Student: The target is a nuclear transport factor 2 family protein from Microbacteriaceae: MPSISAALRDLLGATDLTVEDALTRHVADDYRQSTDGTWIDRAAFAAQLTQLRGFVEHIDIEVKGELTQGASYAERHVITVTGRDGSTGSQEVYLFGEIAADGRFAWLEELTRALPTA

The starting binder is a nanobody: EVQLVESGGGVVQPGRSLRLSCAASGFTFSNYIMHWVRQAPGKGLEWIGNILPGNFEFYNPSLKSLVTISRDDSTNTLYLQMNSLRAEDTAIYYCARDLADENRKENTYDSWGKGTLVTVSS

Predicted starting complex, target first:
Amino acid sequence: MPSISAALRDLLGATDLTVEDALTRHVADDYRQSTDGTWIDRAAFAAQLTQLRGFVEHIDIEVKGELTQGASYAERHVITVTGRDGSTGSQEVYLFGEIAADGRFAWLEELTRALPTA
Amino acid sequence: EVQLVESGGGVVQPGRSLRLSCAASGFTFSNYIMHWVRQAPGKGLEWIGNILPGNFEFYNPSLKSLVTISRDDSTNTLYLQMNSLRAEDTAIYYCARDLADENRKENTYDSWGKGTLVTVSS
């Protein structure tokens, strides 16, 4: 079963995978995603991940709920990101998407809400 | 050529709010982490915060209750909202583009604007 936490750890966490290897493992070749109404394709997401990897030191994901029914996938989580400079940021994320026949994510649509950090 | 142009600075009374803008061109703005940094007279650079692709916001802990960073990828514009301004907020405010290097250990910037001066004075 695909897992957003496993995908995010391979994409942004402590990993030996390149961005492209992590994407190939977790998302379809024609993958696209939306964050707060703005859609990007797989190539744009890869470029963003390269930038993010230069900043992100650690991620912590607390899954609040997860549902899979057929190809449909839904999750609510809180993600906390620690930057290499020691700064932290948190978001509550609601996402909905589709799992492709090969078990990779075909697309994801996210709504985000910034959370206060400690 | 990468260009970052800050605007919105000026003289403002203590306790007021101010919104700064940074117009970006010459690169795919939506792919980059963008920072705000300031320099008060006679002081070093002070990191204010950043905003990531996907709109994650990170703030200097000493400033997080006073500022909000946002971006509009459709207009290639970065914003800094400052509230309850104090005399100590007098500074030149810069926007900066993050260096995309997954091996770095600290915030590193490869492009800067010329800055916009904010003076908090009665």

Where does it sit?

Tutor: Its CDR1 lies against the target helix carrying Q48, Q51, L52 and F55. CDR2 reaches from that helix to the target's strands, covering I79, V81 and S87 through Q91. CDR3 meets the helix around target R53 and the loop holding target R84 and D85. Both chains are numbered sequentially, with no antibody numbering scheme. All structures and binding changes here are a model's predictions, not measurements.

Student: What happens with L52D+F56I in CDR2?

Tutor: Predicted affinity is far lower, so the starting sequence remains the working design. Binder L52 originally rests against target L52 and F55, while binder F56 covers target I79, V81 and G89 through Q91. The mutant cannot be placed reliably, so its contacts are unknown. A charge facing that hydrophobic patch is plausibly costly, but the two edits cannot be separated.

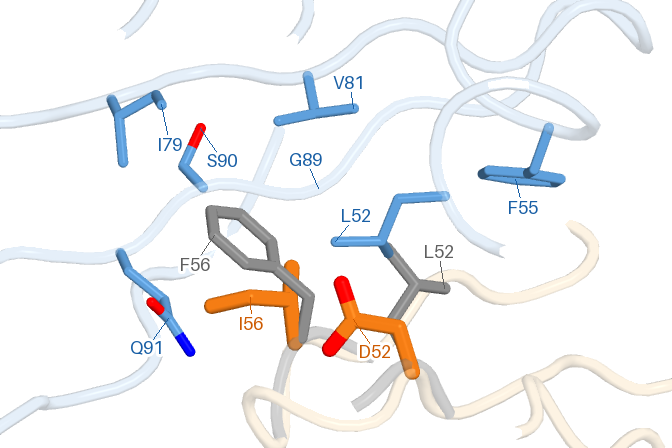
L52D+F56I laid onto the earlier pose near target L52, F55, V81 and Q91, with old side chains gray, new ones orange and target residues blue. In every panel, a dashed line is a polar contact in that particular model; only those that persist from model to model count as bonds in the text.

Student: And D98T, in CDR3?

Tutor: It is predicted to weaken binding and is dropped. Aspartate and threonine both only graze target Q51, but contacts disappear elsewhere: binder I33 with target L52, binder A100 with target Q51, and the packing of binder E102 against target R53. The aspartate may help position the surrounding loops.

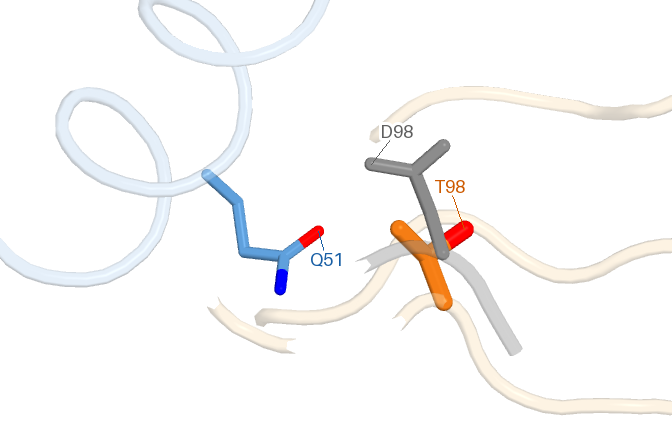
D98T beside target Q51.

Student: What about I33S in CDR1?

Tutor: Predicted affinity decreases, so isoleucine stays. It touches target Q51, L52 and F55, whereas serine makes no lasting contact, and binder F56 and A100 also lose some packing. A small polar side chain probably cannot cover this largely hydrophobic face of the helix.

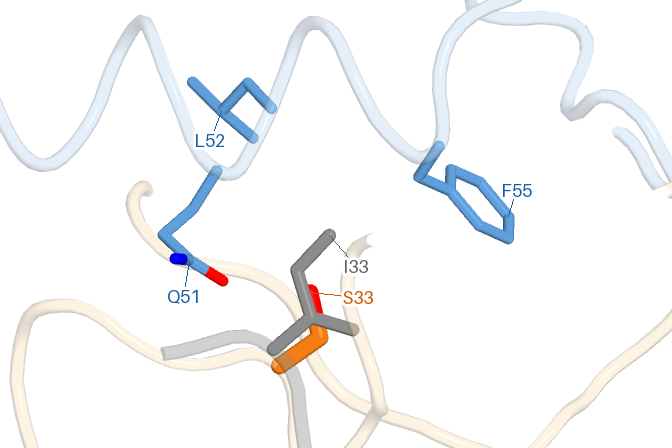
I33S with target Q51, L52 and F55.

Student: How does G54M in CDR2 fare?

Tutor: Predicted affinity is higher, and this mutant becomes the working design. Glycine offers just a backbone hydrogen bond to target Q91. Methionine keeps it and reaches target F45 and L52. Binder I33 and F56 give up some contacts, but filling hydrophobic space that glycine leaves empty seems to outweigh that.

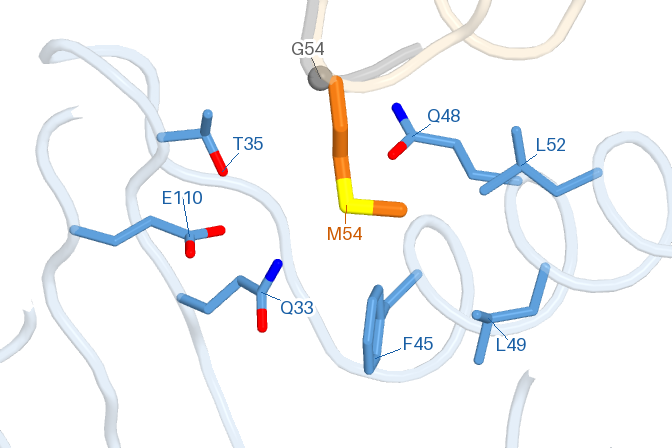
G54M among target residues including T35, F45, Q48 and L52.

Student: What does K105R do in CDR3?

Tutor: Predicted affinity is about the same, and the edit is left out. Lysine only brushes target R53, G54 and R84, and arginine brushes R84 alone. Binder I33 and D98 lose contacts with target Q51, with no evident net cost.

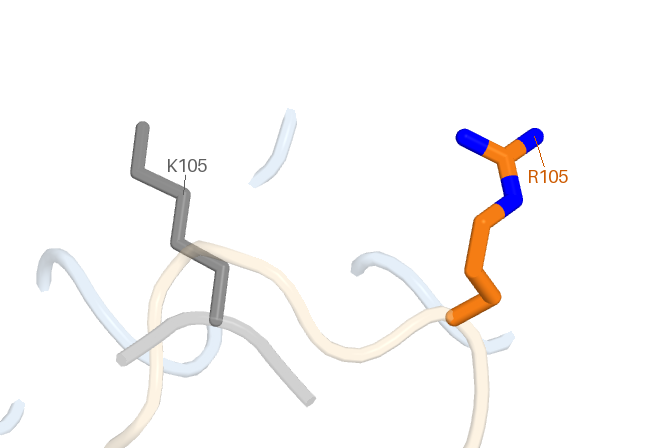
K105R with the old binder laid onto the new pose and no target residue near enough to draw.

Student: And F58M, back in CDR2?

Tutor: This edit is predicted to strengthen binding and joins G54M in the working design. Methionine retains the ring's contacts with target F55, V81, S87 and T88, while target G89 passes to binder F56. Framework W47 regains target S87 and binder I33 gains a backbone hydrogen bond to target Q51, though binder M54 loses target L52. A flexible hydrophobic chain may let its neighbours settle better.

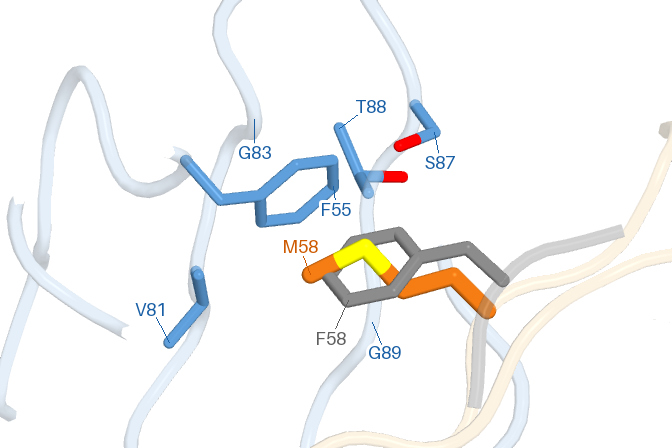
F58M against target F55, V81, S87, T88 and G89.

Student: What does K105R give on this background?

Tutor: Predicted affinity is essentially unchanged, so lysine stays. It now lies against target G54 and R84, with a backbone hydrogen bond to R84. Arginine keeps the packing, lacks that bond and brings its positive charge near R84. These shifts appear to matter little overall.

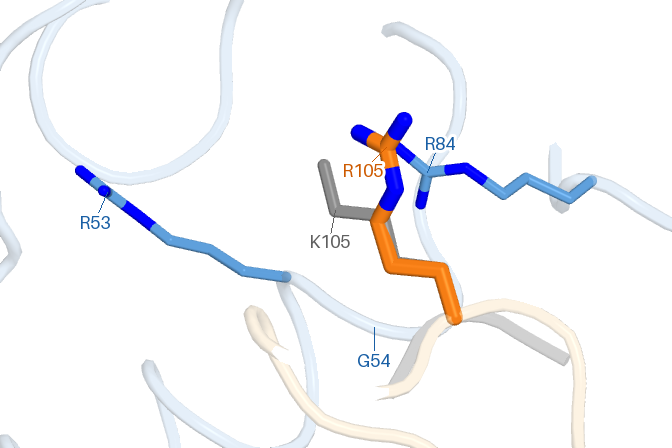
K105R near target R53, G54 and R84.

Student: What about F56D+L99N, across CDR2 and CDR3?

Tutor: Predicted affinity decreases sharply, and neither edit is kept. Binder F56 spans target I79, V81 and G89 through Q91, but aspartate retains only Q91. Binder L99 hardly reaches target Q51, and asparagine has no stable contact. Backbone hydrogen bonds from binder I33 and N55 also vanish. A carboxylate beside hydrophobic strand residues is a likely problem, although L99N could contribute.

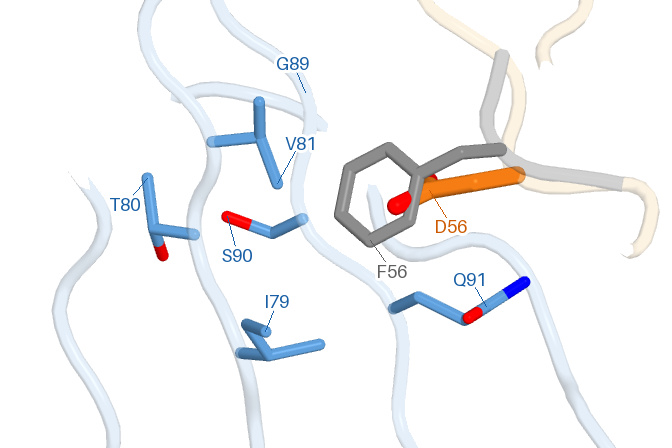
F56D over target I79 through V81 and G89 through Q91.

Student: How does L99A+A100S in CDR3 turn out?

Tutor: Predicted affinity increases, and both edits enter the working design. Alanine at 99 gives up leucine's faint contact with target Q51. Serine at 100 keeps the backbone hydrogen bond to target Q51 and the contact with target G54, and adds target F55. Binder N107 gains packing against target D85, while binder F56 loses target I79 and binder K105 loses its bond to target R84. The loop may fit the helix more closely, but neither edit can take the credit alone.

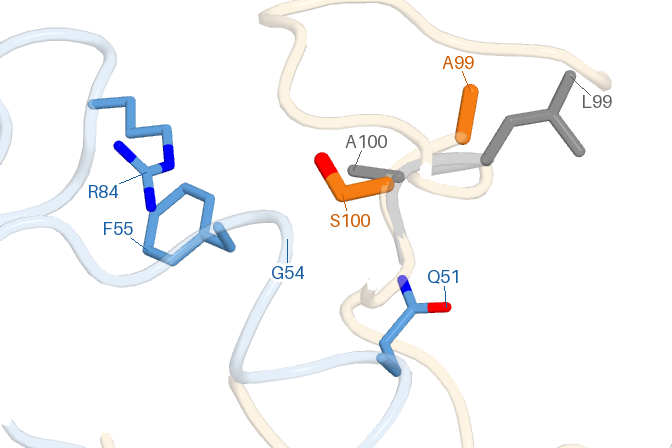
L99A+A100S with target Q51, G54, F55 and R84.

Student: And L52Y+D101N, in CDR2 and CDR3?

Tutor: The pair is predicted to weaken binding greatly and is discarded. Tyrosine meets target L52 and F55 just as leucine does, but neighbouring binder P53 loses target L52. Binder D101 rests against target T50, whereas asparagine only skims T50 and Q51, and binder N107 loses its packing with target D85. The larger ring may crowd the patch, CDR3 may loosen, or both.

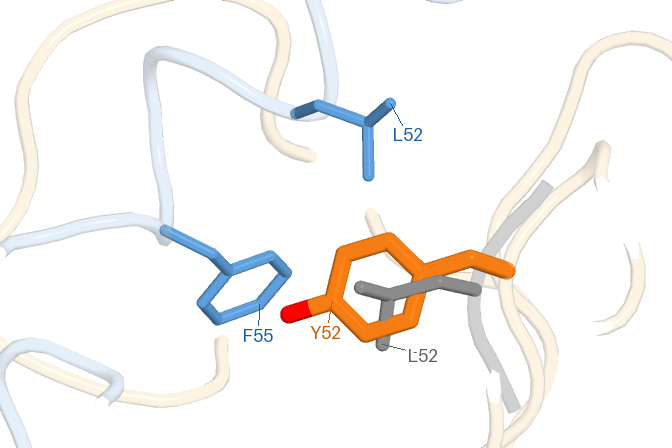
L52Y facing target L52 and F55.

Student: What comes of N31H+F56N, in CDR1 and CDR2?

Tutor: Predicted affinity holds about level, so the working design stands. Binder position 31 shifts from target Q48 to A47. Asparagine at 56 loses target V81 and S90, but still touches G89 and Q91 and hydrogen bonds to the G89 backbone. That bond may offset the lost packing, or histidine may compensate. In this pairing, at least, the ring is dispensable.

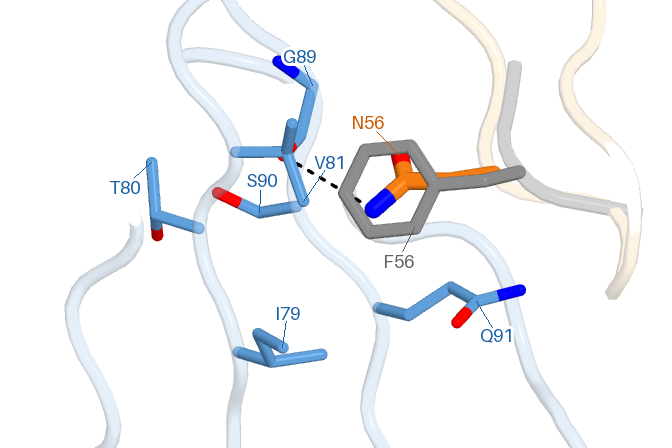
F56N beside target residues including V81, G89, S90 and Q91.

Student: What about N107H in CDR3?

Tutor: There is no real change in predicted affinity, and asparagine stays. It touches target R84 and D85 and hydrogen bonds to the R84 backbone. Histidine keeps only the D85 contact, which suggests the bond adds little, perhaps because water can replace it.

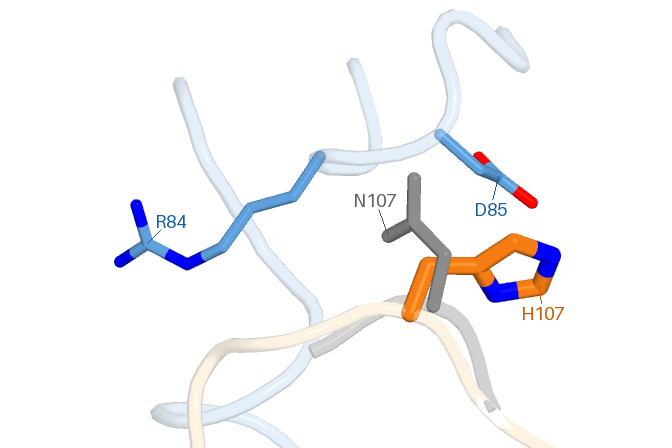
N107H with target R84 and D85.

Student: And Y32I+D101E, in CDR1 and CDR3?

Tutor: Predicted affinity is lower, so this mutant is set aside. Binder Y32 leans on target Q51, which isoleucine scarcely reaches. Glutamate at 101 loses aspartate's contact with target T50 and only grazes target G54. Binder E102 also loses its packing and backbone hydrogen bond with target T50. Keeping the charge may not preserve the loop's shape, though losing the tyrosine could matter as much.

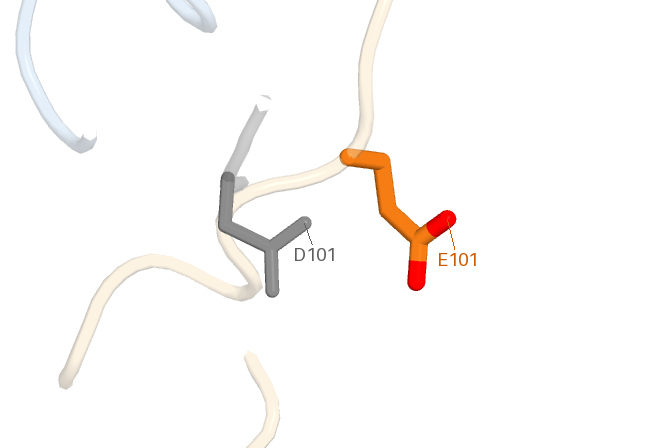
D101E with the old binder laid onto the new pose and no target residue within drawing distance.

Student: How does S30N+F56Y, in CDR1 and CDR2, compare?

Tutor: It is predicted to leave binding much as it is, and is not adopted. Binder position 30 keeps its hydrogen bond to target Q48, as expected for a bond made by the backbone. Tyrosine at 56 holds target V81 and Q91 and trades G89 and S90 for I79, apparently an even exchange.

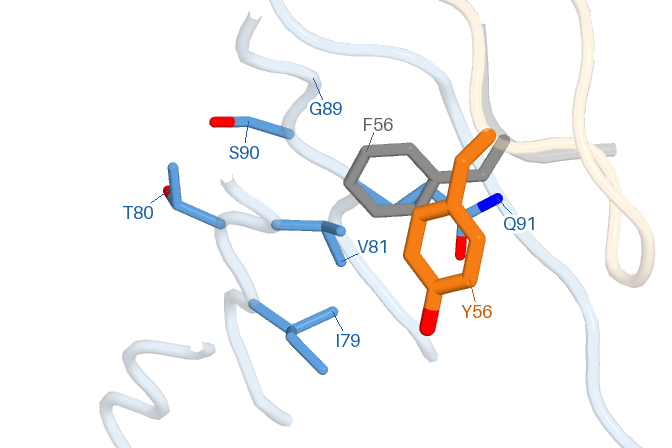
F56Y over target I79 through V81 and G89 through Q91.

Student: What does E57V in CDR2 do?

Tutor: Predicted affinity hardly moves, and glutamate stays. Either side chain makes only glancing contact with target G89 and A114, so valine probably finds little surface to bury.

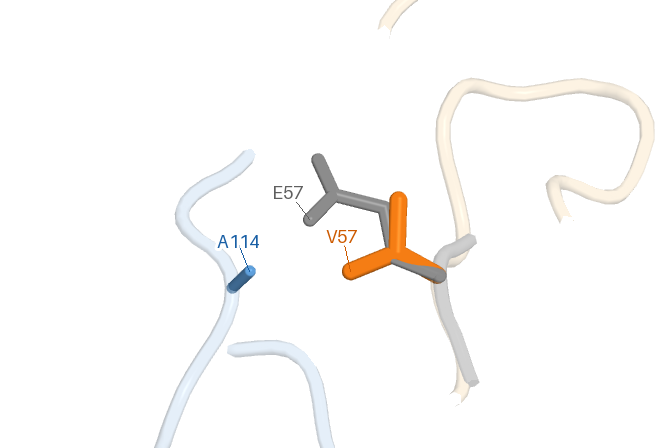
E57V near target A114.

Student: And K105Q in CDR3?

Tutor: Predicted affinity is similar, so the working design keeps lysine. Glutamine preserves the contacts with target G54 and R84 while removing a positive charge close to R84. That apparent repulsion seems to cost little, possibly because solvent screens it.

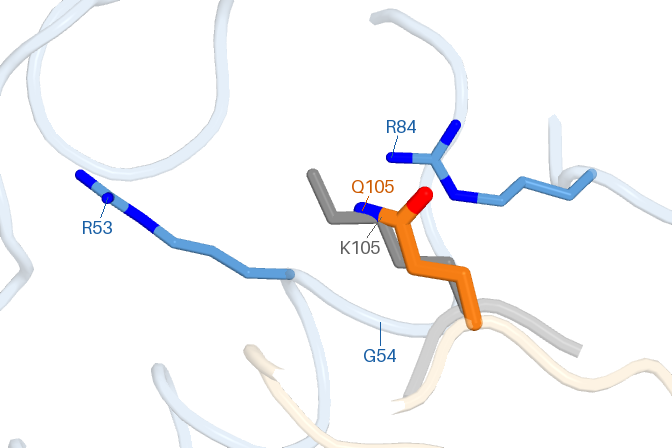
K105Q beside target R53, G54 and R84.

Student: Which design is best overall?

Tutor: The one carrying G54M+F58M+L99A+A100S, with a confidently modelled interface and far higher predicted affinity than the start: EVQLVESGGGVVQPGRSLRLSCAASGFTFSNYIMHWVRQAPGKGLEWIGNILPMNFEMYNPSLKSLVTISRDDSTNTLYLQMNSLRAEDTAIYYCARDASDENRKENTYDSWGKGTLVTVSS

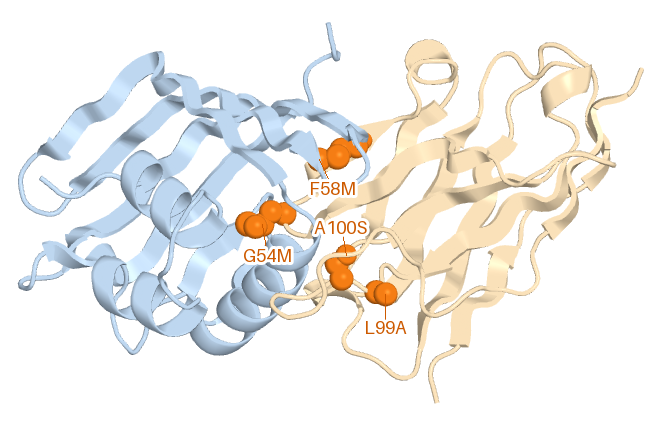
The whole final complex, with the target pale blue, the binder pale orange and the side chains of G54M+F58M+L99A+A100S as orange spheres.

Student: So what does this target want from a binder?

Tutor: The predictions favor well-fitted hydrophobic side chains across its helix and strands. Binder I33 and L52 cover target L52 and F55, binder M54 reaches target T35 and F45, and binder M58 lies against target F55 and V81. Binder F56 covers the strands, though tyrosine or asparagine is tolerated there in the pairings seen.

In CDR3, they favor the small A99 and S100 together, with D98 and D101 retained. The modelled loop makes backbone hydrogen bonds to target T50 and Q51, and its E102 forms a salt bridge with target R53. The edits at binder 57, 105 and 107 make little predicted difference.

They argue against serine at binder 33 and threonine at 98. With less certainty, because these edits come in pairs, they also disfavor aspartate at binder 52 or 56, tyrosine at 52, and replacing Y32 or D101.